# A minibinder for a Carnobacterium DUF5067 protein

The binder covers a surface of strands, loops and short helices where exposed tyrosines lie among acidic and polar side chains. This surface belongs to a DUF5067 domain-containing protein from Carnobacterium, and the binder is a helical chain of 85 residues. Every structure here, and every gain, loss or tie, is estimated by computation rather than measured.

Target sequence: MKKESNTIENAFNYDKFYKLNKTVTGETFELQLTGYKVVRDNEALPAVLIYYTFKNNSEEEMSANDTYLDISQASAMPDGDTYISQAYFEYASLTDTDNELIQNADKYVGQSETIDCIDGWKLRNNVNPVNLIFFDENDEVIDTVMIDVEKGLPAGTDHL

Starting binder: DFEFLASKVNQLVVQVYRMLKNAKTREELEIIVRRGREKLEKIERKAEFEEPDEFLARFERLVRELREKLEIAENHDPEEVARRV

Predicted starting complex, target first:
């Protein structure tokens, strides 16, 4: 177990689902963000699960993994790294439903079909917001969505 | 830039890992390897047009990690692949 300060870095409200209602539209896809939840990854460290519905608007079979999403956690990171890493999960660390949703991102669906998915990302702190950055087929940013991981907590103190 | 490309490879590593853990047949493994290589090839083509920066070493390590997983998938049956990845 990591040694952490009891005041700032460890105040996550694990396993609580928070709703999102945001649509990201590209030329070949649509992502409907439906919520997020902070969980523990396979190393018992905090990660955020992003819940979404993927829609294939192309003429070919496509998976959610064929769309590129990245996440940054802004500022105050000592190493200067802006992107955070995807999390690994063992089946035992998630519910059966969430394990199915993670695997759904690997599945191909036909034109106009949808599939419910999740994707998970390692969190480094509970202070800085997480930015979801969505890209088109040319690697151009088409949208960003800010998630305040502190909202997964009761109202905090002035200094964090 | 190589920070972005490394992030793409990192995600591909996680996706390939997950698929390899769940594959039941050689046919499934072969599909995973083929698609994984196709995606990596696209990323590497973009890398040819980038100037080296401080993230190049991370990109190269992630590419090597991905190739090692794909090589394991080519050379073992599904249960051995799940143990080795």
């Amino acid at each position: 177990m990591k040694k952490e300060s009891n005041t700032i870095e460890n105040a996550f409200n694990y396993d609580k689902f928070y709703k999102l209602n945001k649509t990201v539209t590209g030329e070949t896809f649509e992502l409907q963000l439906t919520g997020y939840k902070v969980v523990r990854d396979n190393e018992a460290l905090p990660a955020v699960l992003i819940y979404y519905t993927f829609k294939n608007n192309s003429e070919e079979e496509m998976s959610a993994n064929d769309t590129y999403l990245d996440i940054s956690q802004a500022s105050a990171m000592p190493d200067g790294d802006t992107y955070i890493s995807q999390a690994y999960f063992e089946y035992a660390s998630l519910t059966d439903t969430d394990n199915e949703l993670i695997q759904n991102a690997d599945k191909y669906v036909g034109q106009s079909e949808t599939i419910d998915c999740i994707d998970g990302w390692k969190l480094r702190n509970n202070v800085n917001p997480v930015n979801l950055i969505f890209f088109d087929e040319n690697d151009e940013v088409i949208d960003t969505v800010m998630i305040d991981v502190e909202k997964g907590l009761p109202a905090g103190t002035d200094h964090l | 830039d190589f920070e972005f490309l490394a992030s793409k490879v990192n995600q591909l590593v996680v996706q390939v890992y997950r698929m390899l853990k769940n594959a039941k047949t050689r046919e499934e493994l072969e599909i995973i390897v083929r698609r994984g290589r196709e995606k990596l090839e696209k990323i590497e083509r973009k890398a040819e047009f980038e100037e080296p920066d401080e993230f190049l070493a991370r990109f190269e390590r992630l590419v090597r990690e991905l190739r090692e997983k794909l090589e394991i998938a080519e050379n073992h049956d599904p249960e051995e692949v799940a143990r080795r990845v």

Each mutant is compared with the parent, the best design so far. Substitutions are always in the binder.

## F4A/Q15I

Q: In the binder's first helix, Phe4 lies against target Tyr68, Tyr83, Phe135 and Asp139, while Gln15 hydrogen-bonds to target Asn65. What does F4A/Q15I do?

A: It underperforms in silico. Ala4 reaches only Tyr83, and Ile15 touches Asn65 without bonding. Either the lost bulk or the lost polar group could be responsible.

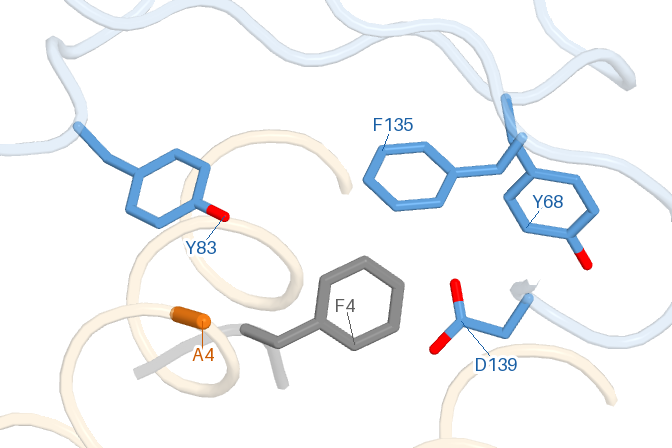
F4A (old side chain gray, new orange) with target Tyr68, Tyr83, Phe135 and Asp139 (blue). Only one of the repeated predictions is pictured each time, with dashes for its possible hydrogen bonds; only those that persist from model to model count as bonds in the text.

## R35F

Q: Binder Arg35, in the second helix, rests on target Tyr108. How does R35F fare?

A: Predicted binding is sharply reduced. No reliable pose emerges, so contacts cannot explain the drop.

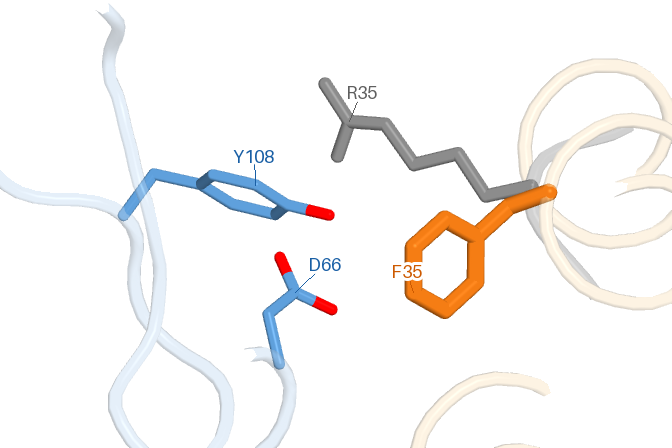
R35F with target Asp66 and Tyr108.

## M19Q

Q: Binder Met19, late in the first helix, leans on target Asp106. What follows from M19Q?

A: The mutant outperforms in silico and becomes the parent. Gln19 keeps the contact and adds a hydrogen bond to Asp106. An amide probably suits a carboxylate better than methionine's greasy side chain does.

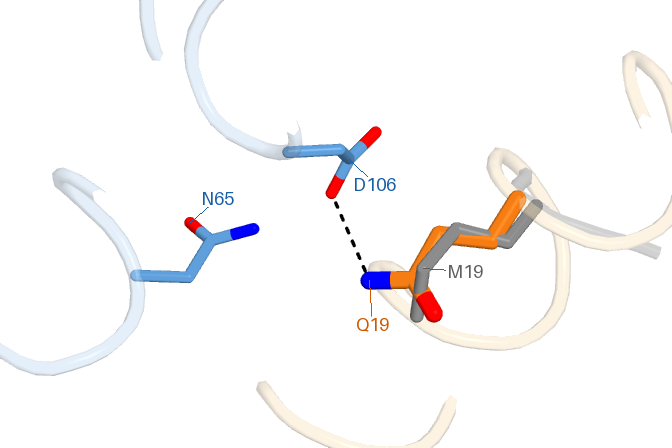
M19Q with target Asn65 and Asp106.

## Q15K

Q: Binder Gln15 hydrogen-bonds to target Asn65. What is the effect of Q15K alone?

A: It is computed to be strongly unfavorable. Lys15 touches Asn65 without the bond, and several binder contacts with target Tyr68 disappear. The neutral amide, able to both donate and accept hydrogen bonds, may help seat the helix.

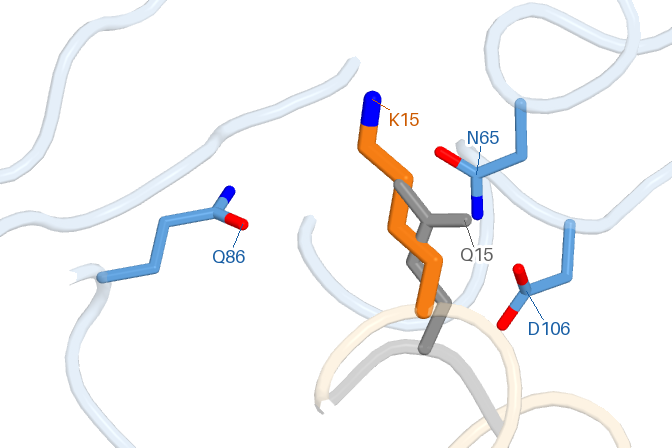
Q15K with target Asn65, Gln86 and Asp106.

## S7A/K8Y

Q: Binder Ser7 hydrogen-bonds to target Tyr68 and Asp70. Its neighbor Lys8 contacts Tyr68 and forms a salt bridge with target Asp139. What about S7A/K8Y?

A: The pair is expected to hurt badly, and the binder cannot be placed with confidence. Losing the hydroxyl, losing the charge or adding a ring could each contribute.

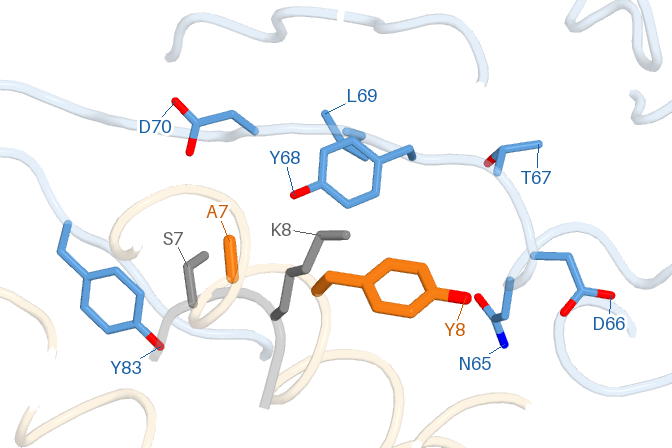
S7A/K8Y with target Tyr68, Asp70, Tyr83 and nearby residues.

## Q15F/R18Y

Q: Binder Gln15 bonds to target Asn65, while Arg18 touches target Ile102 and Gln103 and pairs with Asp106. How does Q15F/R18Y compare?

A: It underperforms by a wide margin in silico. Phe15 meets target Asn65 and Ala105, and Tyr18 bonds to the backbone of target Phe89. The pose shifts, pulling binder Glu3 off target Thr82. Together, the rings seem poor replacements for the lost hydrogen bond and salt bridge.

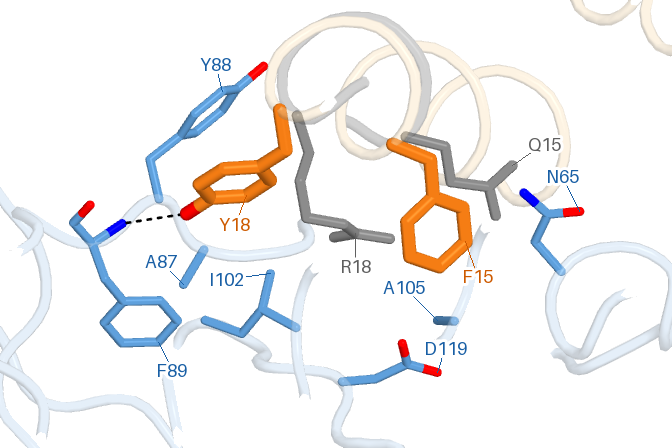
Q15F/R18Y with target Asn65, Phe89, Ile102, Ala105 and nearby residues.

## F55Y/R58K

Q: In the binder's third helix, Phe55 touches target Asp81 and Arg58 forms a salt bridge with it. Where does F55Y/R58K lead?

A: Predicted binding is improved, and both substitutions carry forward. Tyr55 hydrogen-bonds to Asp81 and the backbone of target Gly80, while Lys58 only grazes Asp81. The new hydroxyl is a plausible cause, though neither substitution is tested alone.

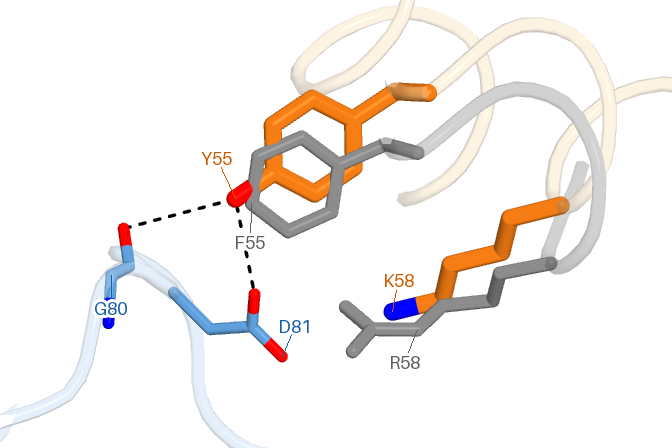
F55Y/R58K with target Gly80 and Asp81.

## R35S

Q: Binder Arg35 still lies against target Tyr108. What happens with R35S?

A: The substitution is computed to be unfavorable. Ser35 scarcely reaches Tyr108. Arginine's length and flat, charged tip may both matter against that ring.

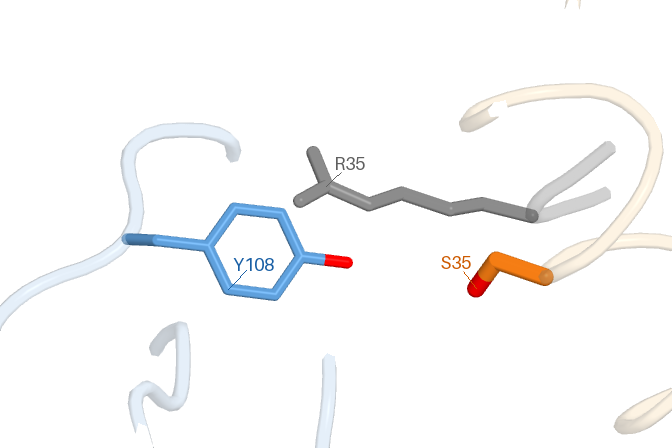
R35S with target Tyr108.

## Q19K/K58I

Q: Binder Gln19 bonds to target Asp106, and Lys58 sits at the edge of target Asp81. What does Q19K/K58I bring?

A: Predicted binding is greatly reduced. Lysine might seem a natural partner for Asp106, but no dependable pose is found, and the loss cannot be assigned to either substitution.

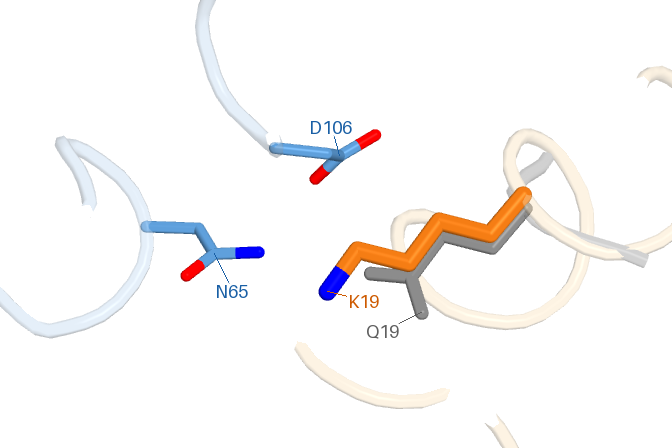
Q19K with target Asn65 and Asp106.

## Y17F

Q: Binder Tyr17, in the first helix, contacts target Tyr88 and Glu90. How does Y17F turn out?

A: Removing the hydroxyl is expected to hurt. Phe17 stays on Tyr88 but loses Glu90, suggesting that a polar tip suits this acidic edge.

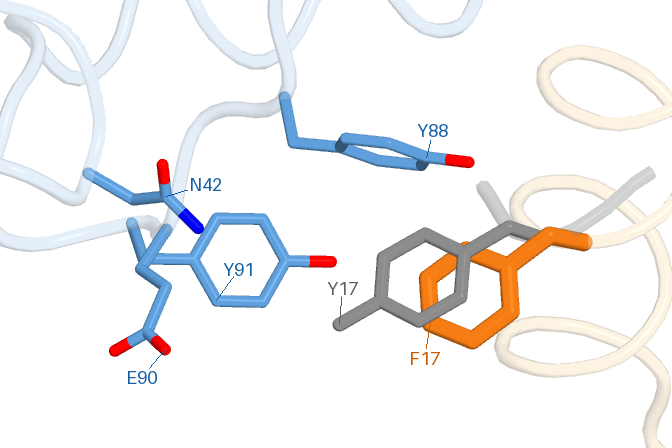
Y17F with target Asn42, Tyr88, Glu90 and Tyr91.

## R35W

Q: What if R35W replaces the binder arginine resting on target Tyr108?

A: This mutant underperforms in silico. Trp35 leaves Tyr108 for target Asn65 and Asp66, bonding to the latter, while the first helix loses contacts with target Tyr68. Since phenylalanine and serine also fall short, arginine's combination of reach and charge probably matters more than bulk.

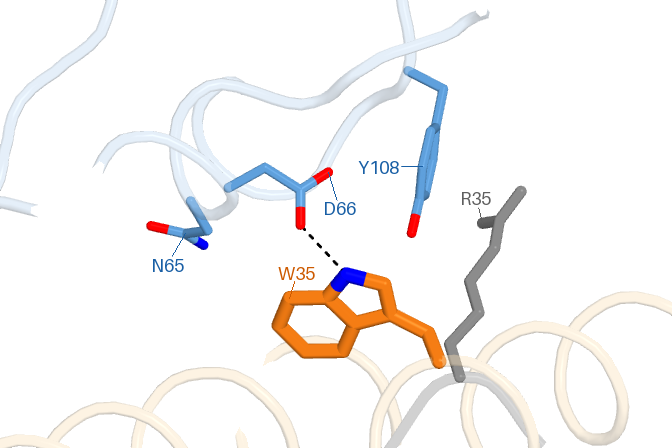
R35W with target Asn65, Asp66 and Tyr108.

## Q19S

Q: Binder Gln19 donates a hydrogen bond to target Asp106. What comes of Q19S?

A: Predicted binding is reduced. Ser19 is polar but hardly meets Asp106, so this position appears to need length as well as a hydrogen-bonding group.

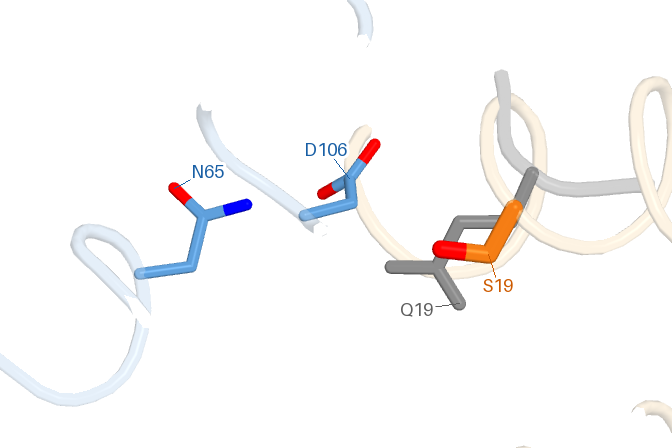
Q19S with target Asn65 and Asp106.

## Q11Y

Q: Midway along the first helix, binder Gln11 touches target Tyr68 and Gln86 and bonds to Asp70 and the Leu69 backbone. How does Q11Y do?

A: It is computed to be unfavorable. Tyr11 keeps the packing but not the hydrogen bonds, and binder Gln19 loses its bond to target Asp106. The ring likely cannot reproduce the amide's bonding geometry.

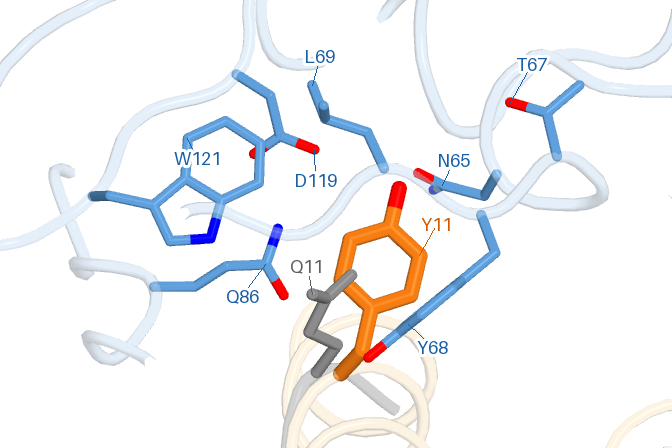
Q11Y with target Tyr68, Leu69, Gln86 and nearby residues.

## K8E

Q: Binder Lys8 lies on target Tyr68 and pairs with Asp139. What does K8E change?

A: The charge reversal is expected to hurt. Glu8 puts a negative charge near Asp139, and neighboring binder residues lose contacts with Tyr68. Repulsion in place of a salt bridge is the likely reason.

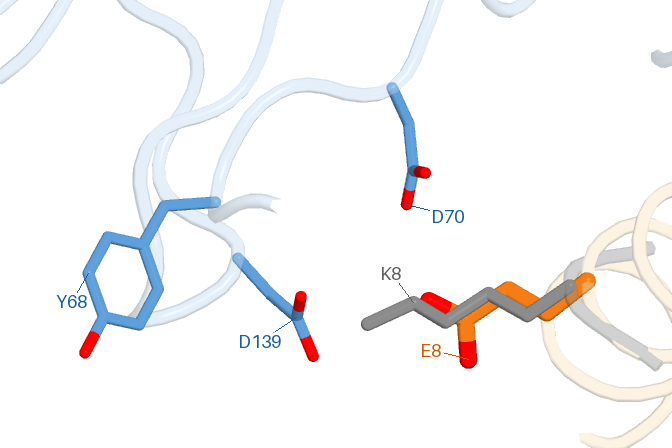
K8E with target Tyr68, Asp70 and Asp139.

## F4L

Q: Binder Phe4 sits among target Tyr68, Tyr83, Phe135 and Asp139. What is the result of F4L?

A: Predicted binding is essentially unchanged, and the parent keeps Phe4. Leu4 trades Tyr68 for target Gln73 and retains the rest, so a sizable hydrophobic side chain seems sufficient. Binder Ser7 and Lys8 also lose their Tyr68 contacts, so such losses alone may not explain other mutants' declines.

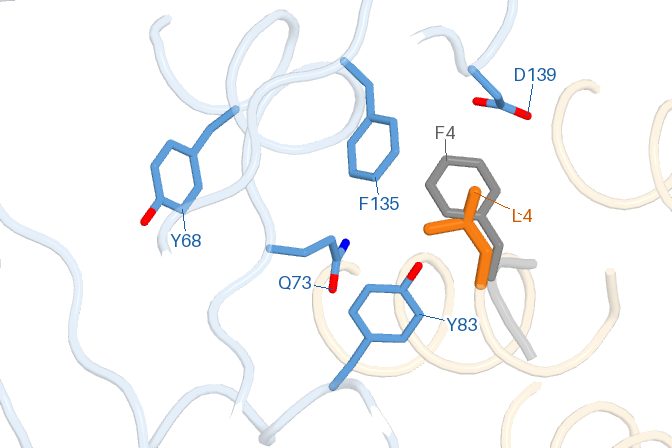
F4L with target Tyr68, Gln73, Tyr83, Phe135 and Asp139.

## N10Q

Q: Binder Asn10, in the first helix, just brushes target Ser85. What does N10Q do?

A: It outperforms the parent in silico and is kept. Gln10 packs against target Ser85 and Gln86 and bonds to the Gln86 backbone. The extra methylene probably brings the amide within comfortable reach of this loop.

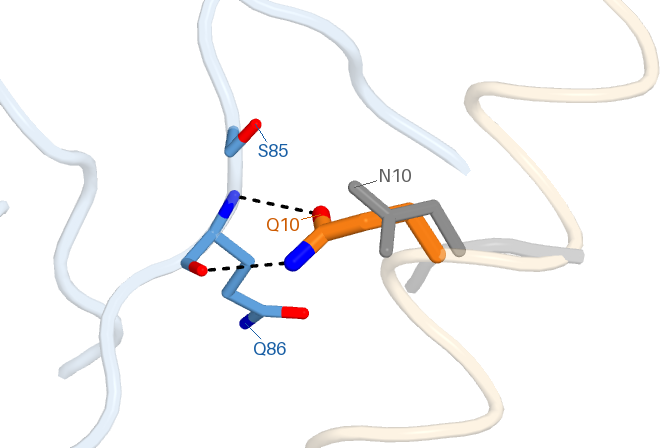
N10Q with target Ser85 and Gln86.

## The resulting design

The best design carries N10Q/M19Q/F55Y/R58K and far outperforms the start in silico. Its interface is predicted with confidence, and Lys58 now forms a salt bridge with target Asp81.

Final binder: DFEFLASKVQQLVVQVYRQLKNAKTREELEIIVRRGREKLEKIERKAEFEEPDEYLAKFERLVRELREKLEIAENHDPEEVARRV

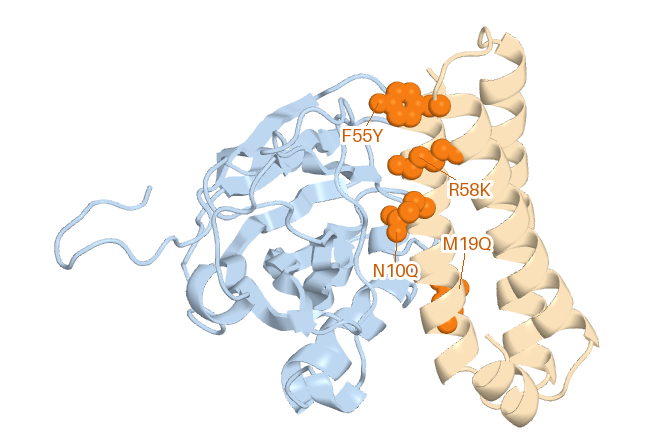
The final complex, with the target pale blue, the binder pale orange and side chains that differ from the start as orange spheres.

## What this target wants

The predictions favor a first helix lined with long polar side chains. Binder Gln10 reaches the target's Gln86 backbone, Gln11 its Leu69 and Asp70, Gln15 its Asn65, and Gln19 its Asp106. Binder position 4 suits phenylalanine or leucine against target Tyr83 and Phe135, and position 17 suits tyrosine against target Tyr88.

They also favor binder Lys8 by target Asp139, Arg35 on target Tyr108, and the Tyr55/Lys58 pair by target Asp81. Binder Ser7 and Arg18 look worth keeping for their bonds to target aspartates, though each is changed only alongside another residue.

On these predictions, avoid an acid at binder position 8, lysine at 15, serine at 19 or 35, and aromatic rings at 11 or 35. Replacing a hydrogen bond or salt bridge with bulk is generally expected to hurt on this surface.